# Fitting a three-helix minibinder to a MarR family regulator

The binder covers a largely helical surface on a MarR family transcriptional regulator from Actinomycetes. Nonpolar and aromatic side chains fill the middle of this surface, with an arginine on one flank and an aspartate and another arginine on the other.

Target sequence: MTDDRPDLAAMLYPLMRVLIAAETPILAAHDVSMWGYAVLTALDETPVRTQAALAAAIGADKSRIIGTLDELQAAELIERTPDPDDRRVRLLSITAKGRRVRRAVRKGIRAYEDELLSSVPAADRAGFLRSLRALSGR

Starting 65-residue binder: GLSEEELFDFLEEIYVFLKKRGFSDDEIKKIMKKIVPDEVVDKIFDMISVLYYLFKPYLESKYKQ

Predicted structure:
Amino acid sequence: MTDDRPDLAAMLYPLMRVLIAAETPILAAHDVSMWGYAVLTALDETPVRTQAALAAAIGADKSRIIGTLDELQAAELIERTPDPDDRRVRLLSITAKGRRVRRAVRKGIRAYEDELLSSVPAADRAGFLRSLRALSGR
Amino acid sequence: GLSEEELFDFLEEIYVFLKKRGFSDDEIKKIMKKIVPDEVVDKIFDMISVLYYLFKPYLESKYKQ
Repeated sequence: MTDDRPDLAAMLYPLMRVLIAAETPILAAHDVSMWGYAVLTALDETPVRTQAALAAAIGADKSRIIGTLDELQAAELIERTPDPDDRRVRLLSITAKGRRVRRAVRKGIRAYEDELLSSVPAADRAGFLRSLRALSGR
Repeated sequence: GLSEEELFDFLEEIYVFLKKRGFSDDEIKKIMKKIVPDEVVDKIFDMISVLYYLFKPYLESKYKQ
């Protein structure tokens, strides 16, 4: 019994599948792909200098990142601008419109997550979140 | 036919198999669209690709061939 626990990845995968599936209609409502949302989230934190750095940060392969960036740029959610400290370098950065879209999507996702957490007994909820932070965030 | 869960698992297995062999996401999407309707692929492809990124070792072990 005590040694029969599934691997943590096997236990977490079904939860992540549920969470990601819930994102689909929220993303569709804002005309943003799942990978597009990942790009906007990464760029909201820090502009990046290369497509390769961005692809590595979000785990996208090369062909995925190129197509995603083209879609986002066409929607005016991101832009390329010269680095003010070195005009030979172009930064990928989120626009004001991109920040608004990212925040609206995040708000919808958080509302679903709060509802999901409300189904967990209150006595377990804080411990669950505390454990997730300890194991993932240090 | 297949339930939505069974169809998802089927396409996920194909994705993992082809990713292990160096296929790009664009190539895999095209292959999937030869097997099932475009609408099915368009609906779930991004979810499969994100789950693969997050759970690569687990999924590669799960679908070992």

All structures and binding effects described here are computed predictions, not measurements.

The binder's helix 3 lies across target Tyr13, Met16, Ile20, Met34 and Trp35. Helix 1 reaches target Tyr13, Arg17 and Asp61, while helix 2 approaches target Asp61 and Arg64. Each mutant is built from and compared with the working design, the best so far, and substitutions always refer to the binder.

## The flanks at target Arg64 and Arg17

With Asp25Arg and Phe45Gln, the modelled interface deteriorates sharply. Binder Asp25 forms a salt bridge with target Arg64, despite lying near the like-charged Asp61, and binder Phe45 only grazes Arg64. The mutant cannot be placed reliably, so its contacts are unknown, but repulsion between the two arginines is a plausible cause.

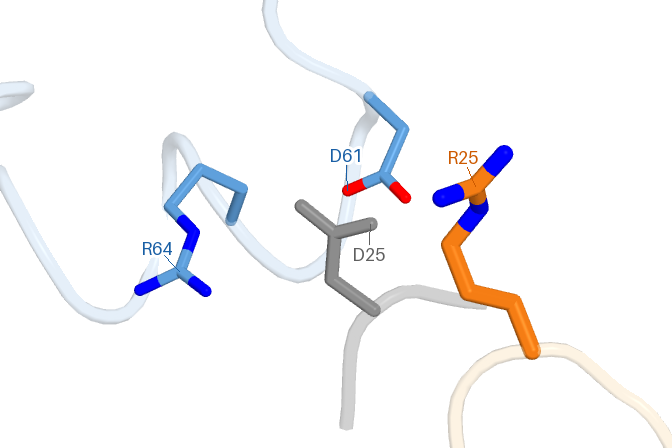
Asp25Arg, overlaid on the earlier design's pose near target Asp61 and Arg64, with the old side chain gray, the new one orange and target residues blue. Dashes in these pictures mark polar contacts in a single prediction; the text goes by what most predictions agree on, which may be fewer bonds.

The Phe8Gln and Phe45Leu mutant is expected to be a weaker binder. Glutamine still rests against target Arg17, but leucine makes no consistent contact, and binder Lys19 loses its salt bridge to target Asp61. Aromatic rings can interact favorably with arginine, so removing either one may matter.

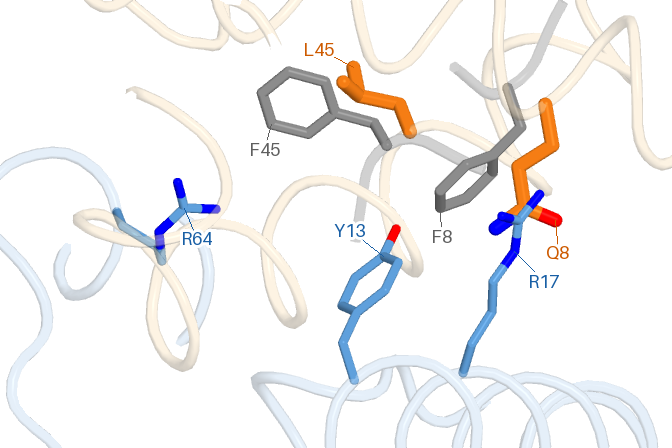
Phe8Gln and Phe45Leu with target Tyr13, Arg17 and Arg64.

## The central patch and its helix 1 border

Predicted affinity rises with Met47Gln and Val50Met. Binder Gln47 stays against target Ile20 and Ala21, giving up Met34 but adding a hydrogen bond to Thr24. Binder Met50 meets the same target Ile20, Met34 and Trp35 as valine, and its longer, flexible chain may fill that space better. Either substitution could be responsible, and both enter the working design.

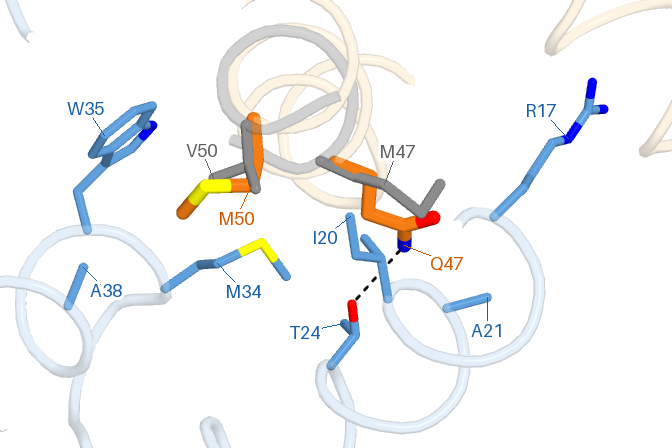
Met47Gln and Val50Met among target Ile20, Ala21, Thr24, Met34 and Trp35.

Combining Phe8Leu with Asp9Glu makes predicted affinity fall. Leucine keeps the phenylalanine's contact with target Arg17, but glutamate does not maintain the aspartate's salt bridge to it. Charge alone seems insufficient here, perhaps because the extra methylene misplaces the carboxylate, although the missing ring could also contribute.

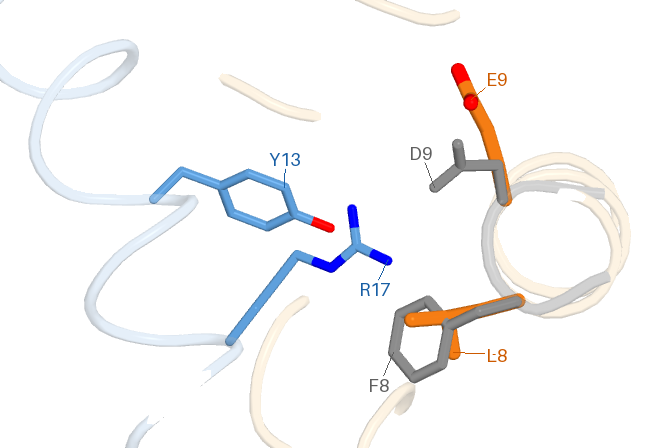
Phe8Leu and Asp9Glu beside target Tyr13 and Arg17.

A mutant carrying Met50Arg, Leu51Phe and Tyr53Phe is expected to be a much weaker binder. Arginine loses methionine's contact with target Ile20 and brings charge into a nonpolar patch, a likely cost. Binder Phe51 retains leucine's partners. Binder Phe53 no longer touches target Trp35 and lacks the hydroxyl that bonds to the backbone of target Ile58.

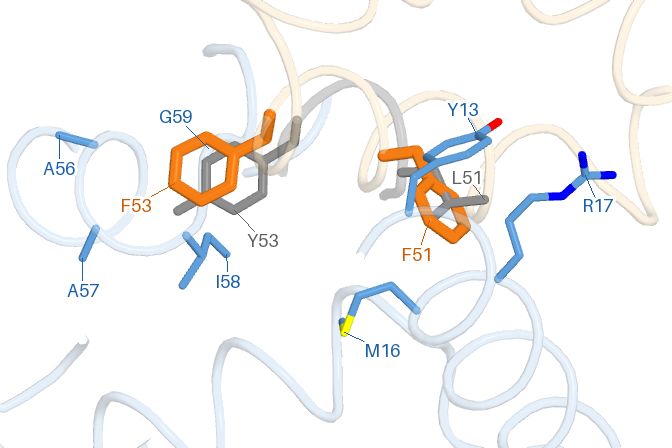
Leu51Phe and Tyr53Phe with target Tyr13, Met16, Arg17, Ile58 and Gly59.

The modelled interface deteriorates greatly under Glu5Met, Asp25Tyr and Leu51Glu. Binder Glu51 gains a hydrogen bond to target Tyr13 and a salt bridge to Arg17, but abandons leucine's contacts with Met16 and Ile20. Methionine loses the backbone hydrogen bond from position 5 to target Arg17, and tyrosine merely leans on target Arg64 where aspartate paired with it. New polar bonds probably cannot repay the loss of nonpolar burial.

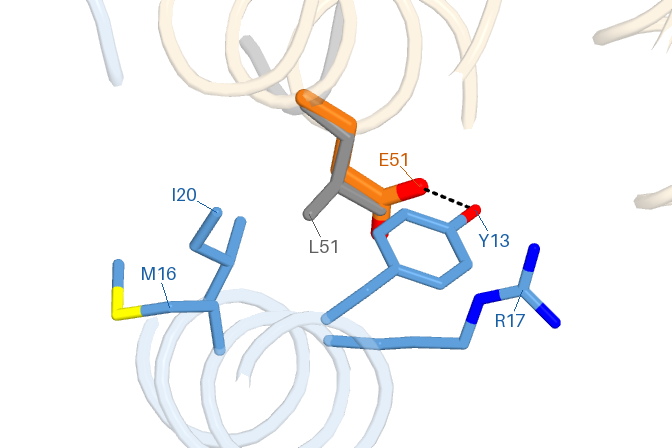
Leu51Glu among target Tyr13, Met16, Arg17 and Ile20.

Glu12Ser together with Asp46Asn lowers predicted affinity. Serine appears too short to keep glutamate's hydrogen bond to target Tyr13. Asparagine, though similar in size to aspartate, only brushes target Met34 and Trp35, where aspartate sits snugly. Both positions therefore loosen their hold.

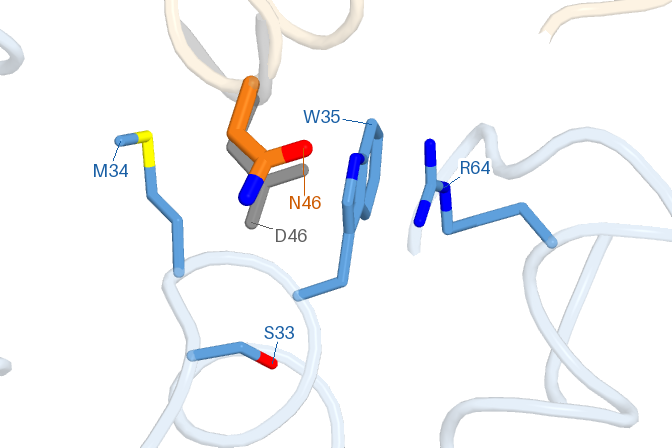
Asp46Asn near target Ser33, Met34, Trp35 and Arg64.

## The periphery and the length of helix 3

Predicted affinity is essentially unchanged by Leu18Gly and Phe23Lys. Neither position, one in helix 1 and one in the following loop, engages the target consistently before or after, which may explain the tolerance. The substitutions are not kept.

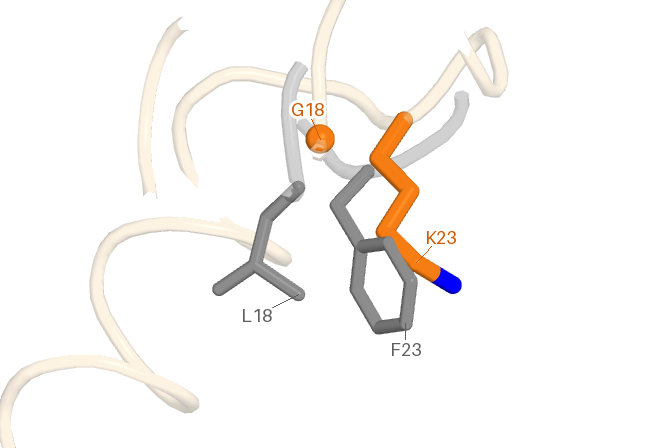
Leu18Gly and Phe23Lys, with no target residue close enough to draw.

Asp46Phe paired with Leu59Val is expected to give a weaker binder. Phenylalanine keeps aspartate's contact with target Met34 but loses Trp35, while valine, like leucine, touches target Tyr13. The salt bridge from binder Lys19 to target Asp61 also disappears. A larger, greasier side chain does not necessarily fit better, even beside nonpolar partners.

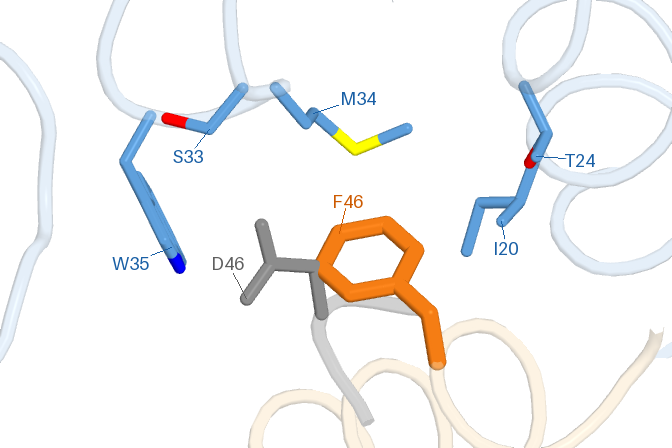
Asp46Phe with target Ile20, Thr24, Met34 and Trp35.

With Glu12Pro, Lys43Trp and Phe55Trp, predicted affinity falls steeply. No dependable binding arrangement emerges, so explanations are tentative. Proline cannot reproduce glutamate's bond to target Tyr13 and may distort helix 1. Tryptophan may crowd the space that binder Phe55 fills against target Leu12, Tyr13 and Met16, whereas binder Lys43 has only a glancing contact with target Thr24 to lose.

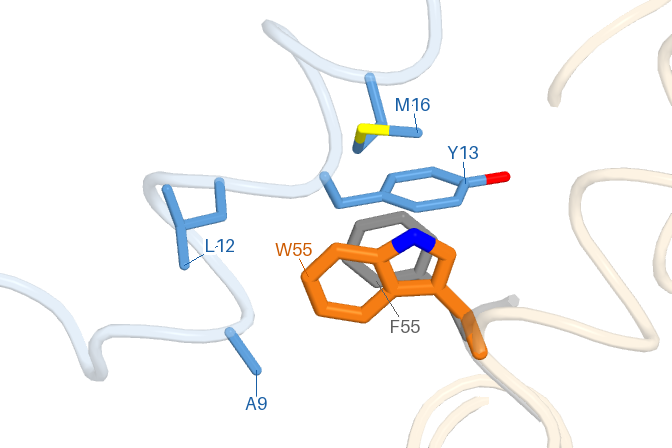
Phe55Trp near target Ala9, Leu12, Tyr13 and Met16.

The modelled interface deteriorates when Gln47Phe accompanies Tyr53His. Phenylalanine touches target Ile20, Thr24 and Met34 but cannot make glutamine's hydrogen bond to Thr24. Histidine loses tyrosine's hold on target Trp35, Ile58 and Gly59, suggesting that position 53 needs the longer reach of tyrosine.

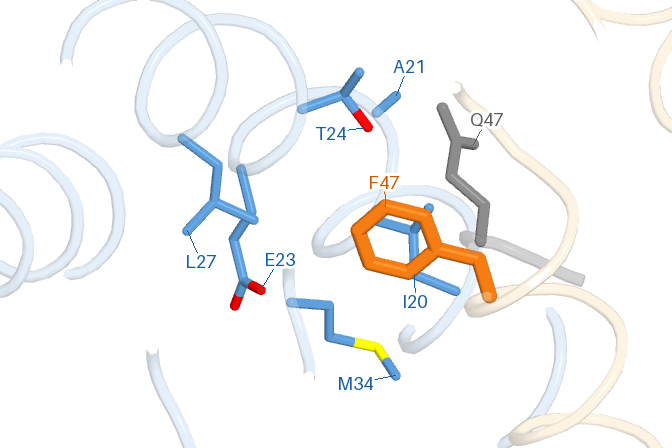
Gln47Phe with target Ile20, Ala21, Thr24 and Met34.

Glu12Ser and Met50Glu yield what is expected to be a far weaker binder. Serine again gives up the hydrogen bond to target Tyr13. Binder Glu50 still meets target Ile20 and Met34, but loses Trp35 and lies near the like-charged target Glu23. The earlier Glu12Ser mutant suffers less, which points toward position 50, where both charges have now fared badly.

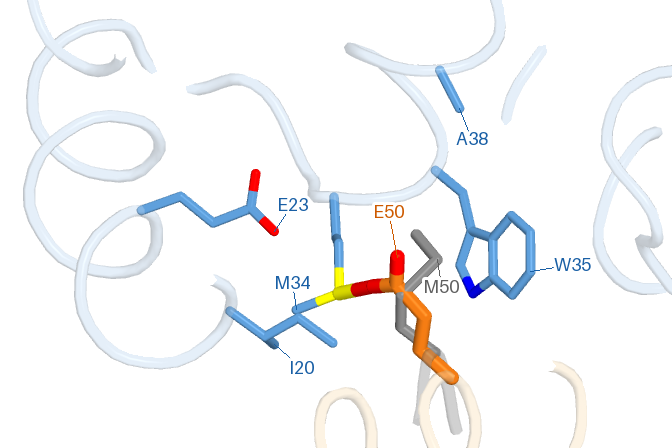
Met50Glu among target Ile20, Glu23, Met34 and Trp35.

## The edges at target Ser63 and Thr24

Asp26Asn, Lys29Glu and Lys43Tyr raise predicted affinity. Positions 26 and 29 previously have no lasting target contact. Now binder Asn26 hydrogen-bonds with target Ser63, and binder Glu29 forms a salt bridge with target Arg64, which lysine would tend to repel. Binder Tyr43 settles against target Thr24, and the backbone of binder Asp25 bonds to target Asp61 and Ser63. The gain may come from securing both edges, and all three substitutions join the working design.

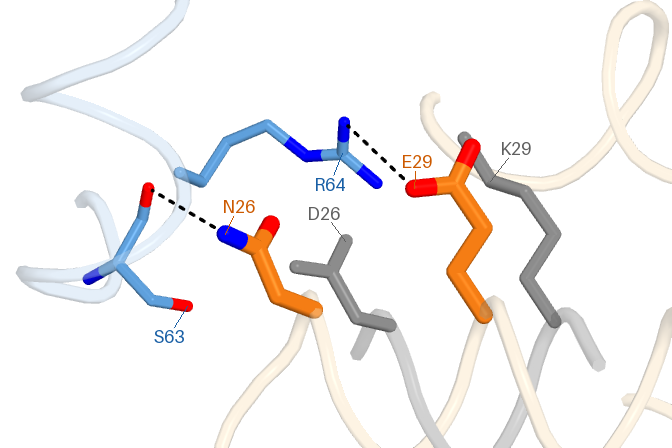
Asp26Asn and Lys29Glu beside target Ser63 and Arg64.

Predicted affinity drops markedly with Asp46Ser and Leu59Pro. In the working design, aspartate sits against target Met34 and Trp35 and pairs with Arg64. Serine scarcely reaches the first two and cannot form the salt bridge. Proline loses leucine's contact with target Tyr13 and may also disturb the end of helix 3.

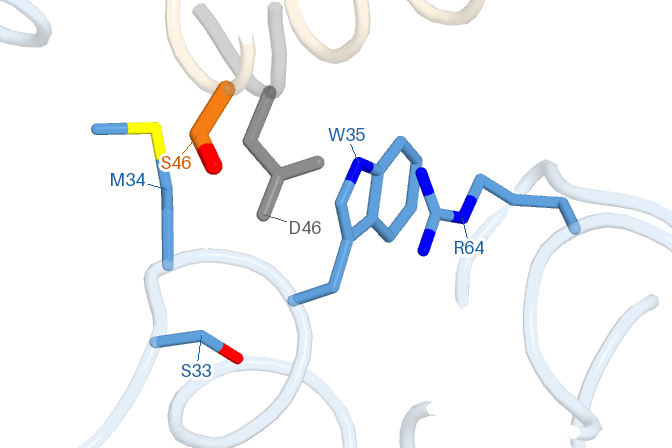
Asp46Ser with target Ser33, Met34, Trp35 and Arg64.

The Asp25Tyr and Asn26Asp mutant is expected to be a weaker binder. Tyrosine hydrogen-bonds to target Arg64, but the backbone bonds from position 25 to target Asp61 and Ser63 vanish. Aspartate at 26 retains only a faint contact with target Ser63, possibly because its side chain, unlike asparagine's, cannot donate a hydrogen bond.

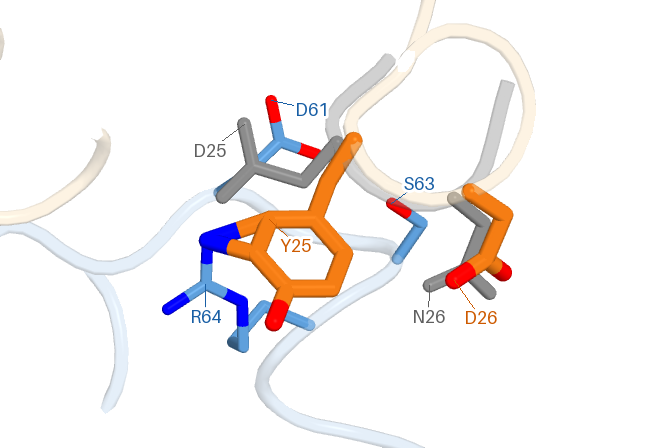
Asp25Tyr and Asn26Asp near target Asp61, Ser63 and Arg64.

Leu7Ser, Leu18Gly and Ser24Thr leave the modelled interface about as good as before. Binder positions 7 and 18 have no steady partner with either residue, and threonine skims target Asp61 and Ser63 just as serine does. Little changes at the interface, and the working design stands.

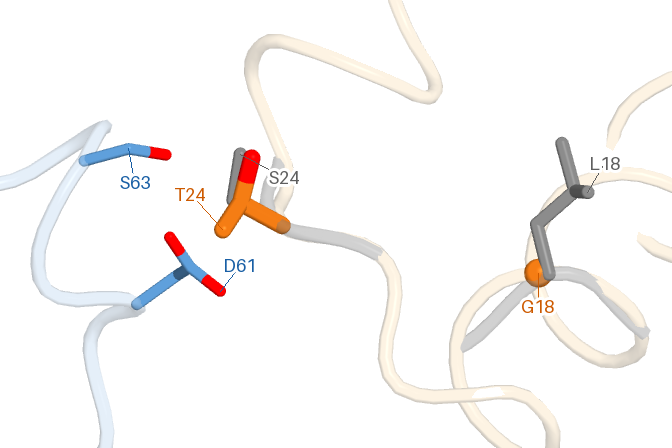
Ser24Thr and Leu18Gly, shown with target Asp61 and Ser63.

With Phe8Asp, Ser24Gln and Tyr43His, predicted affinity falls. Despite its complementary charge, aspartate hardly reaches target Arg17, against which phenylalanine rests. Histidine similarly loosens tyrosine's contact with target Thr24. Glutamine only brushes target Ser63, and neighboring binder Asp25 loses its backbone bond to target Asp61 while gaining a salt bridge to Arg64. These losses probably add up.

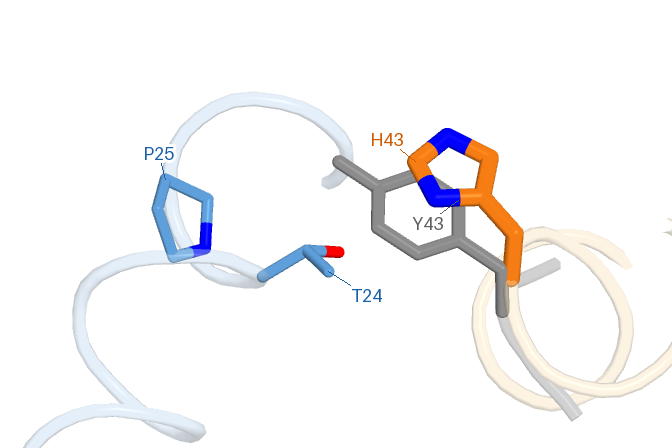
Tyr43His beside target Thr24 and Pro25.

## The interface as a whole

The best design carries Asp26Asn, Lys29Glu, Lys43Tyr, Met47Gln and Val50Met. Its interface is modelled with confidence, and it is expected to be a much stronger binder than the starting design.

Final sequence: GLSEEELFDFLEEIYVFLKKRGFSDNEIEKIMKKIVPDEVVDYIFDQISMLYYLFKPYLESKYKQ

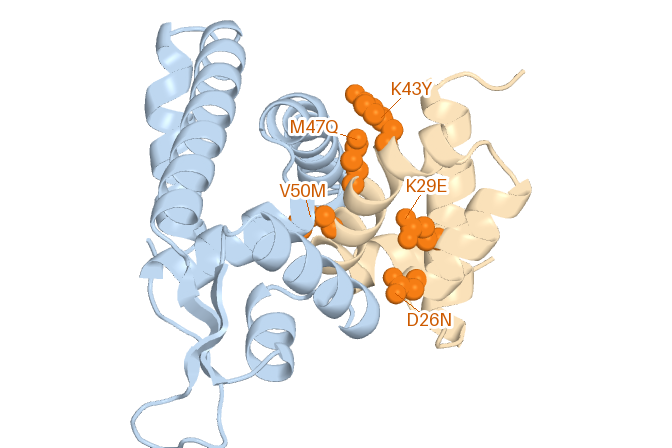
The final complex, with the target pale blue, the binder pale orange and side chains that differ from the start as orange spheres.

Because the substitutions come in groups, preferences at single positions remain inferences. At the center, the predictions favor nonpolar binder side chains of fitting size: Met50 against target Ile20, Met34 and Trp35, with Leu51 and Phe55 against target Tyr13 and Met16. Binder Tyr53 covers target Trp35, Ile58 and Gly59, while binder Tyr58 and Leu59 flank target Tyr13.

Around this center, they favor well-placed polar groups: binder Asp9 for target Arg17, Glu12 for target Tyr13, Lys19 for target Asp61, Gln47 for target Thr24 and Asn26 for target Ser63. Acidic binder residues at 25, 29 and 46 suit the surroundings of target Arg64, and binder Phe8 and Tyr43 provide aromatic contacts at the edges.

Binder positions 7, 18 and 23 appear tolerant. The predictions argue against charge at 50 or 51, positive charge facing target Arg64, proline in the contacting helices, and replacements too short to reach their partners.